Engineer: The target is the ricin B-type lectin domain of putative polypeptide N-acetylgalactosaminyltransferase 10 from Drosophila melanogaster: FSGVIESVAFPGFCVDSLNCRHTKPVVLARCTGHNSMPGEHQNWSLTQDHEIQLTNSKDDCLEAQGLRSKSVWLFRCHKNGGNQYWYYNHRHRWIQQGQIWVWCLEAQLASGHKVGKVLANKICDKNQLEQQWKVG

The starting binder is an antibody Fv: VH: QVQLVQSGAEVKKPGASVKVSCKASGYTFTYYLINWMRQAPGQGLEWMGWIDPYNGETTYADKFQGRVTFTLDTSISTAYMELSRLRSDDTAVYYCARVGKDPSGFAYWGQGTLVTVSS VL: DVVMTQSPLSLPVTLGQPASISCRSSQSLLPDDDKYLLHWYLQKPGQSPQLLIYLASNRASGVPDRFSGSGSGTDFTLKISRVEAEDVGVYYCMQDLYLPFTFGQGTKLEIK

Structure prediction before any mutation:
Amino acid sequence: FSGVIESVAFPGFCVDSLNCRHTKPVVLARCTGHNSMPGEHQNWSLTQDHEIQLTNSKDDCLEAQGLRSKSVWLFRCHKNGGNQYWYYNHRHRWIQQGQIWVWCLEAQLASGHKVGKVLANKICDKNQLEQQWKVG
Amino acid sequence: QVQLVQSGAEVKKPGASVKVSCKASGYTFTYYLINWMRQAPGQGLEWMGWIDPYNGETTYADKFQGRVTFTLDTSISTAYMELSRLRSDDTAVYYCARVGKDPSGFAYWGQGTLVTVSS
Amino acid sequence: DVVMTQSPLSLPVTLGQPASISCRSSQSLLPDDDKYLLHWYLQKPGQSPQLLIYLASNRASGVPDRFSGSGSGTDFTLKISRVEAEDVGVYYCMQDLYLPFTFGQGTKLEIK
């Protein structure tokens, strides 16, 4: 896919790279865009190599940061799979980390907050709407 | 070429601890989890858990929680598995393994480390 | 824990004849329609396990085309179209959809 990664549980909230900076967690933020184009920090591409890249950069990849942090970070694309390998499950609308297929990306947004979290190491659960994503 | 090379066989008495090393080469060590399995003589394979070399985070199978510790020395691309309070039924070959680049199944295994626990 | 049950546990086969090994999981291994998190390994005598088939049906690198995998849901099969002497060993299925990851008991293939 190419475009936004929008939360099903929190409509109007998208995965956002926060100024395209490496070494920072991505967040859940209000979807942005003009003239049917996603905002630059919210425009992602799932590549044939299973990387989720910022479409305008191609060197900025989503990377899993392990269990303790639970965060998904933006890092330089290393082209070696592993912690930068992602799979979009069209049936469940999950985004899964390829080393551990039981882990799904999960949105978290506290009531009234304008910025939420994207967590990478949550056990996939078909009843968990926060793990469902609209892409494209 | 991706390679996992383990430390040599160990003989231990009940109640002791053992530490098995797994040295990785041919890839960037921090990009993939290191999984640990064991196989008692004449028995099947049993998954023990993994460690993430990026940040040292671990997941242990419940059966081993409290007795096993995974550690790293990233300067030499090496993972370690330490099993404490050894019992005779801990006698097994211990393996480290990594998933393949198309990351399904354990495509790369260490050669195995026999740990024998006997009085 | 997901229980992986293999059948048969012992499989004597005449050289050049086909072989078939069954693996049943106690839970469905279907995260989606076309990716079953079920893998097959061969452990030859005195060696580490080697990956044969991943995602139920894909041959690993260097695995001969006489090996094939199939199945869905809870029922999976490994087939060898013509058994060769180098195929002797113990075959394991494994699931990695649910923690802890679990293996079948193994099927020992031997030439009779």
């Amino acid at each position: 896919f190419s475009g936004v990664i929008e939360s099903v549980a929190f409509p109007g909230f998208c995965v956002d790279s926060l100024n395209c900076r490496h070494t920072k967690p991505v967040v859940l933020a209000r979807c942005t865009g003009h003239n049917s184009m996603p905002g630059e920090h919210q425009n992602w591409s799932l590549t044939q190599d299973h990387e989720i890249q910022l479409t305008n950069s191609k060197d900025d990849c989503l990377e899993a940061q392990g269990l303790r942090s639970k965060s998904v970070w933006l890092f330089r694309c290393h082209k070696n799979g592993g912690n930068q390998y992602w799979y979009y499950n069209h049936r469940h609308r999950w985004i899964q980390q390829g080393q551990i297929w039981v882990w799904c990306l999960e949105a978290q947004l506290a009531s009234g907050h304008k910025v939420g979290k994207v967590l990478a190491n949550k056990i996939c659960d078909k009843n968990q709407l926060e793990q469902q994503w609209k892409v494209g | 070429q991706v390679q996992l090379v383990q430390s040599g066989a160990e003989v231990k008495k009940p109640g002791a601890s053992v530490k098995v090393s797994c040295k990785a080469s041919g890839y960037t060590f921090t990009y993939y989890l290191i999984n640990w399995m064991r196989q008692a003589p004449g028995q099947g394979l049993e998954w023990m858990g993994w460690i993430d070399p990026y940040n040292g985070e671990t997941t242990y199978a419940d059966k081993f929680q409290g007795r096993v510790t995974f550690t790293l020395d990233t300067s030499i691309s090496t993972a370690y598995m330490e099993l404490s309070r050894l019992r005779s039924d801990d006698t097994a070959v211990y393996y480290c393994a990594r998933v393949g680049k198309d990351p399904s199944g354990f495509a790369y295994w260490g050669q195995g480390t026999l740990v024998t626990v006997s009085s | 824990d997901v229980v992986m049950t293999q059948s048969p546990l012992s499989l004597p086969v005449t050289l050049g004849q086909p072989a078939s090994i069954s693996c049943r999981s106690s839970q469905s291994l279907l995260p989606d329609d076309d990716k079953y998190l079920l893998h097959w390994y061969l452990q030859k005598p005195g060696q580490s396990p080697q990956l044969l088939i991943y995602l139920a049906s894909n041959r690993a690198s260097g695995v001969p085309d006489r090996f094939s995998g199939s199945g869905s849901g809870t029922d999976f099969t490994l087939k060898i179209s013509r058994v060769e002497a180098e195929d002797v060993g113990v075959y394991y299925c494994m699931q990695d959809l649910y923690l802890p990851f679990t293996f079948g008991q193994g099927t020992k293939l031997e030439i009779k």

How does it sit?

Analyst: Every structure and outcome here is a computed prediction about the interface, not a measurement. Numbering is sequential along each chain.

In CDR-H1, VH Tyr31 rests against target His78 and Asn80, while VH Tyr32 and Leu33 reach target Gly82 and Gln99, respectively. CDR-H2 meets target Ile100 and the loop from Gln65 to Arg68. In CDR-H3, VH Pro103 sits against target Tyr85 and Gly98. CDR-L1 covers target Tyr87, Asn89 and Trp101.

Engineer: Suppose someone swaps in VH Tyr31Ser/VH Pro103Trp/VL Asp32Leu. Is that an upgrade?

Analyst: No, a large predicted downgrade, with no reliable pose. Serine lacks the ring that meets target His78, tryptophan may crowd proline's place beside target Tyr85, and leucine puts hydrocarbon by polar target Asn89. Their effects cannot be separated.

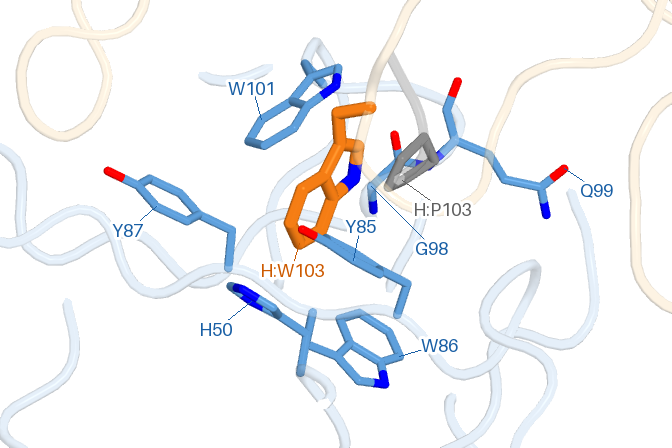
VH Pro103Trp is overlaid on the earlier pose near target Tyr85, Gly98 and Trp101, with the old side chain gray, the new one orange and target residues blue. The close-ups each come from a single predicted structure, whose polar contacts are dashed; a bond that most other predictions lack is treated as absent in the text.

Engineer: What's the verdict on VH Tyr32Thr/Leu33Val/Pro103Met?

Analyst: Unfavourable, with much weaker predicted binding. VH Tyr32 hydrogen-bonds to the backbone of target Asn80, and VH Leu33 lies against target Gln99 and Ile100. Shorter side chains may not reach, and methionine gives up proline's rigidity, but the variant's placement is too uncertain to tell.

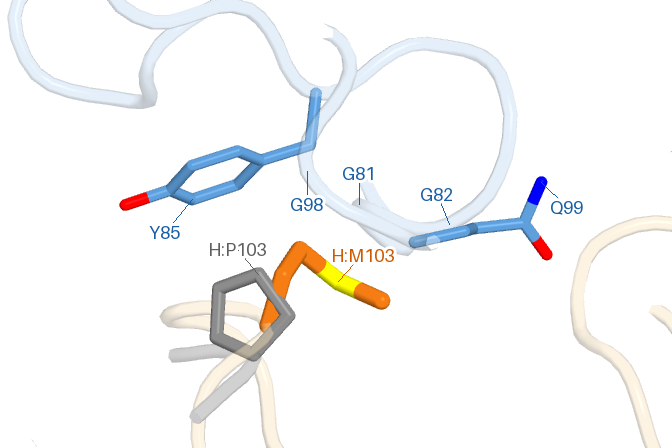
VH Pro103Met is shown near target Tyr85, Gly98 and Gln99.

Engineer: Determine whether binding rises after VL Leu37Val.

Analyst: No, it is predicted to fall. This CDR-L1 leucine touches target Trp101, and valine yields no dependable pose. Branching right beside the backbone may suit this spot poorly.

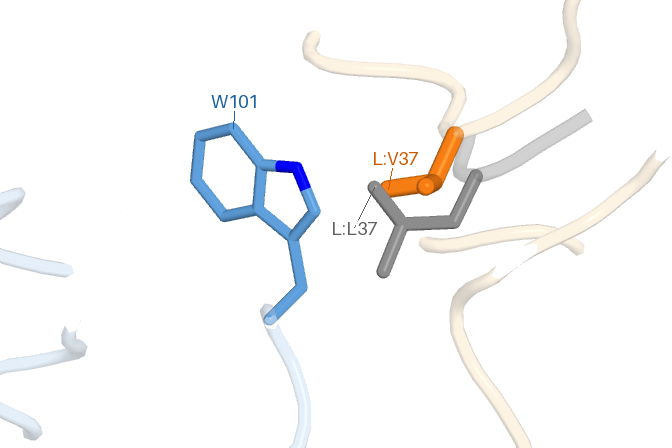
VL Leu37Val is shown beside target Trp101.

Engineer: Suppose VH Tyr31Leu/VH Glu57Trp/VL Asp32Tyr is introduced. What happens to binding?

Analyst: It is expected to weaken greatly, and the pose is unresolved. VH Glu57, in CDR-H2, hydrogen-bonds to the backbone of target Leu67 and Arg68, which tryptophan cannot do in the same way. Losing the ring by target His78 or adding one by target Asn89 could also matter.

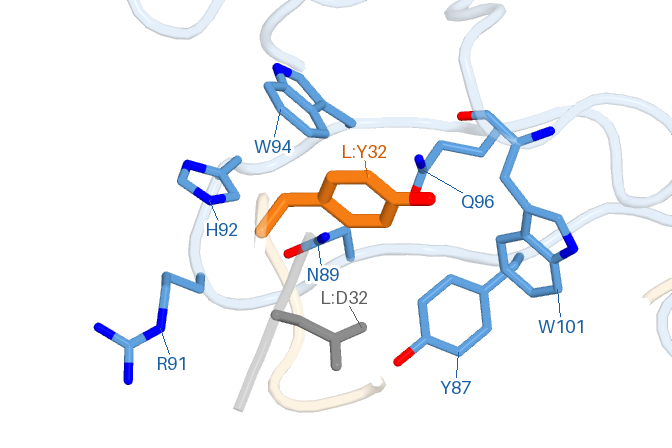
VL Asp32Tyr is overlaid on the earlier pose near target Tyr87, Asn89 and Arg91.

Engineer: Does VH Tyr32His/VH Glu57Met/VL Leu37Met leave binding unchanged?

Analyst: No, modelled binding goes down sharply. Histidine may miss tyrosine's bond to target Asn80, while the methionines remove a carboxylate by target Leu67 and reshape the surface facing target Trp101. Without a trustworthy pose, these remain inferences.

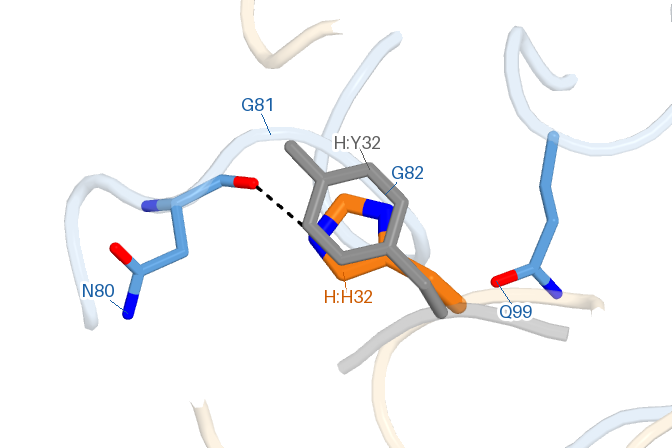
VH Tyr32His appears with target Asn80, Gly82 and Gln99.

Engineer: State how VH Tyr31Leu/Trp50Ile/Pro103Asn alters the interaction.

Analyst: The predicted interaction is greatly diminished, with no settled arrangement. The replacements remove rings lying against target His78, Ile100 and Tyr85, respectively, so lost packing is a plausible cause.

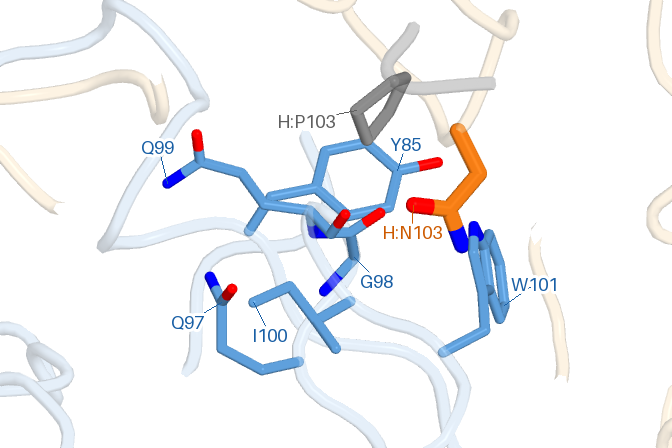
VH Pro103Asn is overlaid on the earlier pose near target Tyr85, Gly98 and Trp101.

Engineer: Would swapping in VH Tyr31Arg/Glu57Arg/Pro103Leu be an upgrade?

Analyst: No, a steep computed downgrade. No convincing pose emerges, but the arginines would bring positive charge toward target loops that already carry Lys79 and Arg68. Leucine may also loosen CDR-H3 beside target Tyr85.

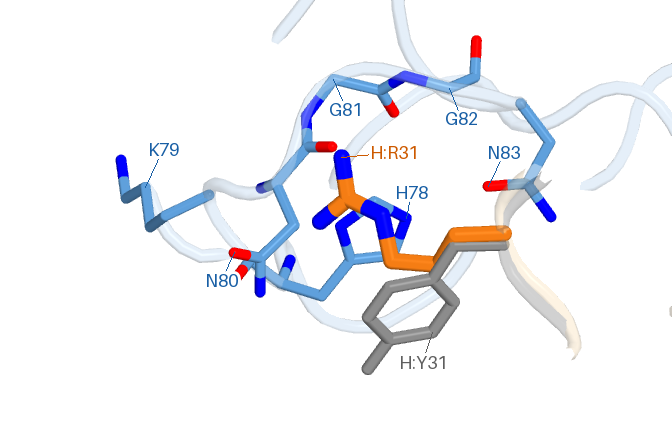
VH Tyr31Arg is overlaid on the earlier pose near target His78, Lys79 and Asn80.

Engineer: What's the verdict on VH Asp52Asn?

Analyst: Unfavourable: predicted binding is far weaker, and the binder cannot be placed reliably. This CDR-H2 aspartate only grazes target Gln65 and Gly66, so its contacts do not explain why a similarly sized amide costs so much.

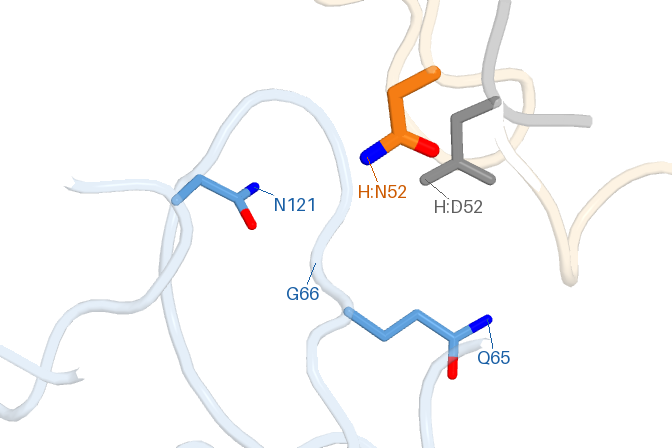
VH Asp52Asn is shown near target Gln65 and Gly66.

Engineer: Determine whether binding rises after VH Tyr31Asn/VH Asp102Phe/VL Pro31Leu.

Analyst: Yes, it rises in the prediction, and this becomes the working design. VL Leu31 keeps the backbone hydrogen bond to target Asn89 and adds packing against target Tyr87 and Trp101, aromatic surfaces that suit leucine. Nearby, VL Leu30 gains contact with target Arg91, and VL Asp32 with target His90.

VH Asn31 stays against target His78, trading contact with Asn80 for packing and a side-chain hydrogen bond at Asn83. VH Phe102 loses aspartate's hydrogen bond to target Tyr85. The CDR-L1 contacts may drive the gain, though this trial does not isolate them.

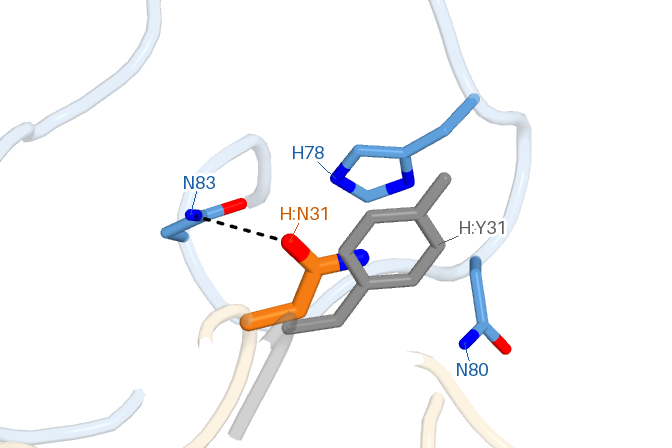
VH Tyr31Asn appears with target His78, Asn80 and Asn83.

Engineer: Suppose VH Asp52Leu/VH Phe102His/VL Asp32Gln goes into that design. What happens?

Analyst: Little change in binding is predicted, so the working design stays. VH Leu52 reaches target Trp103, and VL Gln32 adds hydrogen bonds to target His90 and the Tyr88 backbone. However, VH His102 has no consistent partner, and VH Tyr32 loses contact with target Gln99. The gains and losses may cancel.

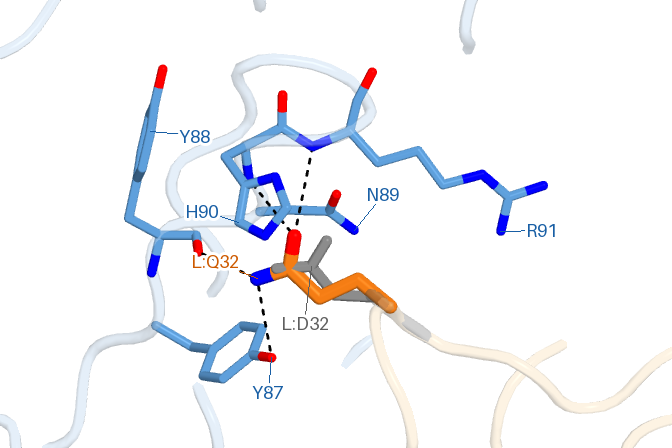
VL Asp32Gln is shown along target Tyr87 through Arg91.

Engineer: Does VH Asn31His/Asp52Asn/Pro103Phe leave binding unchanged?

Analyst: No, computed binding drops steeply, leaving no clear pose. Histidine may disrupt the side-chain bond to target Asn83, and phenylalanine may crowd target Tyr85. VH Asp52Asn, harmful alone in the starting design, is another suspect.

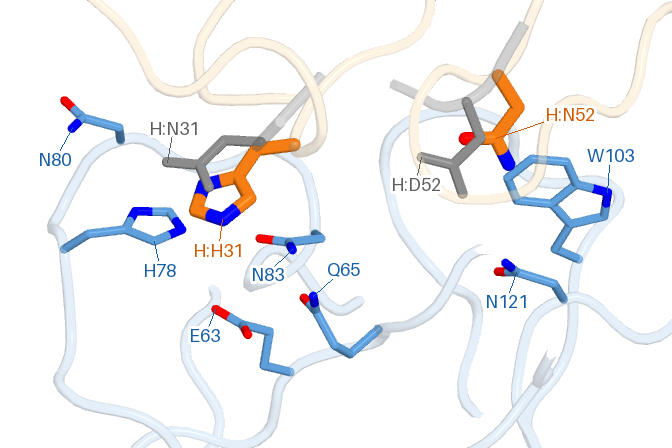
VH Asn31His/Asp52Asn appears with target Gln65, His78, Asn80 and Asn83.

Engineer: State how VH Asp52Asn/VH Pro103Phe/VL Leu30Phe alters the interaction.

Analyst: It is greatly diminished in the prediction, with the binder's position uncertain. Both VH replacements recur from the previous trial, so this says little about whether a ring can stand in for VL Leu30 against target Arg91.

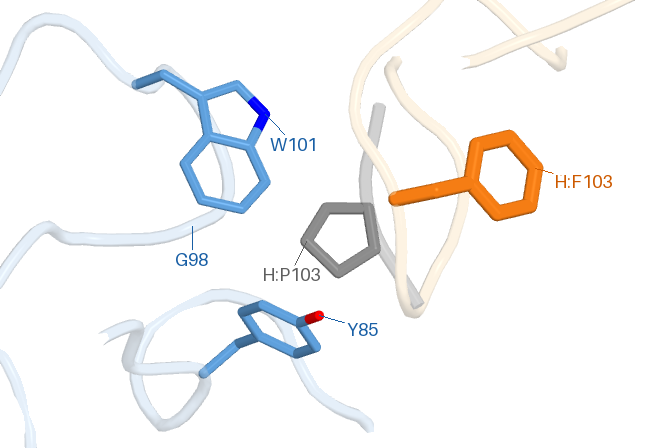
VH Pro103Phe is shown near target Tyr85, Gly98 and Trp101.

Engineer: Suppose someone swaps in VH Asn31Ser/VH Glu57Trp/VL Leu37Trp. Is that an upgrade?

Analyst: No, a large predicted downgrade, without a credible pose. Serine may fall short of target Asn83. The tryptophans may be too bulky where VH Glu57 meets target Leu67 and VL Leu37 meets target Trp101.

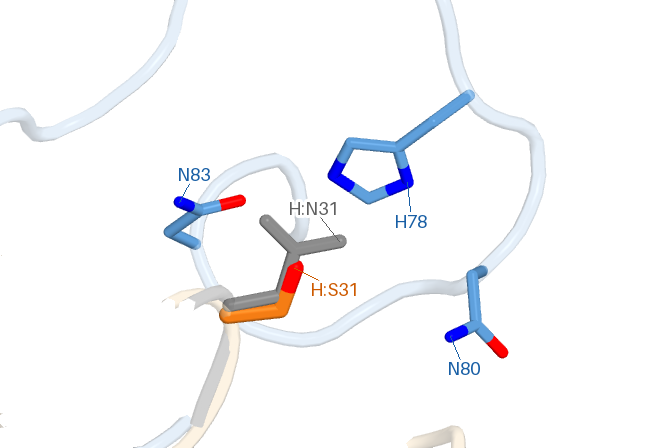
VH Asn31Ser is overlaid on the earlier pose near target His78, Asn80 and Asn83.

Engineer: What's the verdict on VH Asn31Tyr?

Analyst: Favourable: predicted binding improves, and the starting tyrosine returns to the working design. It lies against target His78 and Asn80 and keeps the backbone bond to Asn83. That broad ring contact apparently outweighs losing the side-chain bond to target Asn83 and the bond to Gln99. The earlier gain therefore probably comes from VH Asp102Phe, VL Pro31Leu or both.

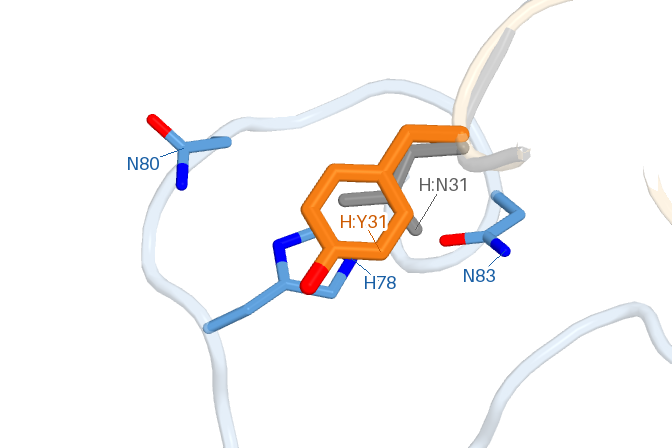
VH Asn31Tyr appears with target His78, Asn80 and Asn83.

Engineer: Determine whether binding rises after VL Leu37Pro.

Analyst: No, modelled binding stays about flat, and leucine remains. Proline preserves the contact with target Trp101, although VH Pro103 loses its own contact there. Small size alone thus seems not to explain valine's result, though the surrounding design differs.

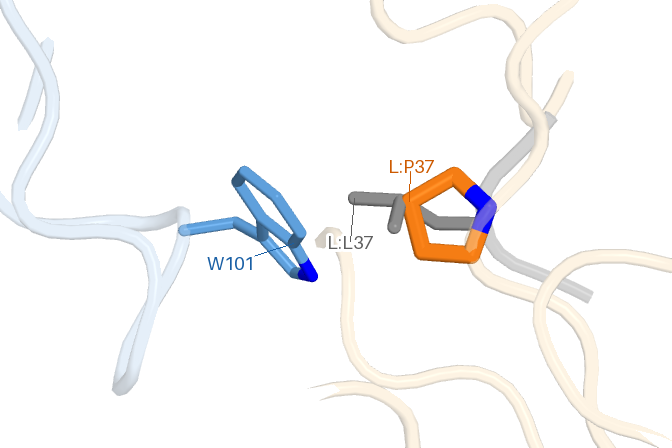
VL Leu37Pro is shown beside target Trp101.

Engineer: Suppose VL Lys35Tyr/Leu37Pro/Asp96Gly is introduced. What happens to binding?

Analyst: It is expected to weaken greatly. VL Tyr35 keeps lysine's contact with target Tyr87 and adds Trp101, which VL Pro37 still touches. VL position 96, in CDR-L3, only brushes that tryptophan before and after. These contacts do not account for the loss; glycine might unsettle the loop.

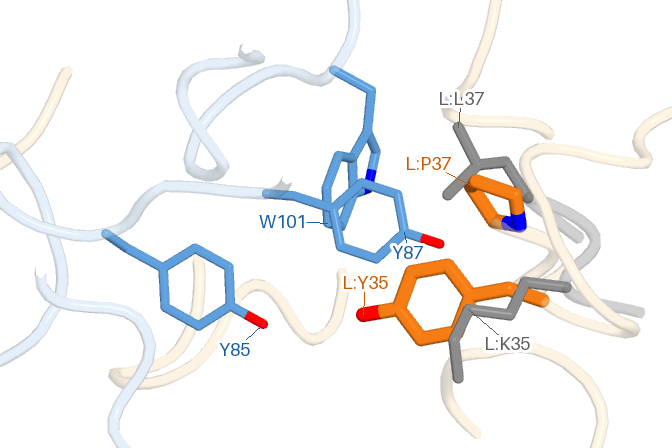
VL Lys35Tyr/Leu37Pro appears with target Tyr85, Tyr87 and Trp101.

Engineer: Does VH Asn55Asp/VH Phe102Asp/VL Leu30Glu leave binding unchanged?

Analyst: No, predicted binding goes up, and all three are carried forward. Where VH Asn55 rests on target Leu67, aspartate lies against target Gly66 and Arg68 and hydrogen-bonds to the Leu67 and Arg68 backbone. VH Trp50 and Asp52 also gain contact with that leucine.

VL Glu30 turns packing against target Arg91 into a salt bridge, while VH Asp102, like phenylalanine, scarcely meets target Tyr85. Placing acids near the two arginines plausibly explains the gain, but no replacement is isolated.

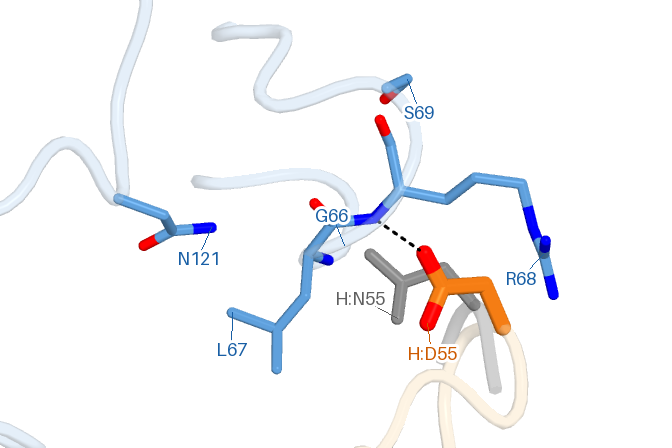
VH Asn55Asp is shown near target Gly66, Leu67 and Arg68.

Engineer: Which design ranks highest overall?

Analyst: The one resulting from that trial: VH: QVQLVQSGAEVKKPGASVKVSCKASGYTFTYYLINWMRQAPGQGLEWMGWIDPYDGETTYADKFQGRVTFTLDTSISTAYMELSRLRSDDTAVYYCARVGKDPSGFAYWGQGTLVTVSS VL: DVVMTQSPLSLPVTLGQPASISCRSSQSLELDDDKYLLHWYLQKPGQSPQLLIYLASNRASGVPDRFSGSGSGTDFTLKISRVEAEDVGVYYCMQDLYLPFTFGQGTKLEIK

It differs from the start by VH Asn55Asp/VL Leu30Glu/VL Pro31Leu. Its predicted binding is far better, with moderate confidence in the modelled interface.

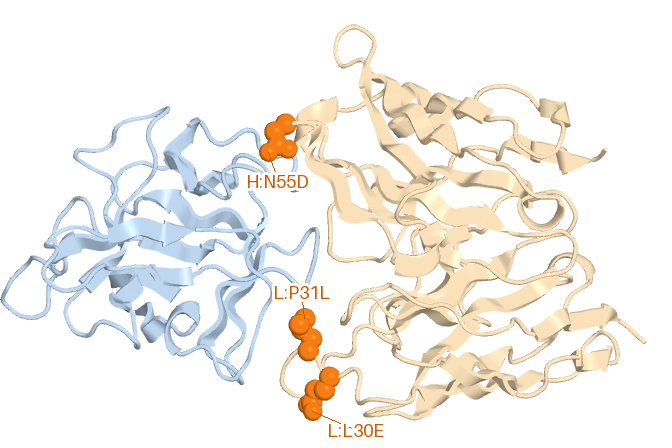
The whole final complex shows the target in pale blue, the binder in pale orange and side chains that differ from the start as orange spheres.

Engineer: What does this target want from a binder?

Analyst: The predictions favour nonpolar packing flanked by acids. VH Leu33 and Trp50 cover target Ile100 and Trp103, VL Leu31 and Leu37 meet target Trp101, and VH Pro103 sits on target Tyr85. Against target His78 and Asn80, they prefer tyrosine to asparagine at VH position 31.

On one flank, VH Asp52 and Asp55 hydrogen-bond to the target backbone around Leu67, and VH Glu57 forms a salt bridge with target Arg68. On the other, VL Glu30 pairs with target Arg91, while VL Asp32 bonds to target Tyr87 and the nearby backbone.

The clearest replacements to avoid are VH Asp52Asn and VL Leu37Val, each predicted to weaken binding alone. Neither position is absolutely fixed, since VH Leu52 is tolerated in one combination and VL Pro37 by itself. Every variant replacing VH Pro103 or Glu57 ranks far lower, always alongside other changes, so the predictions more tentatively favour keeping that compact ring and that acid.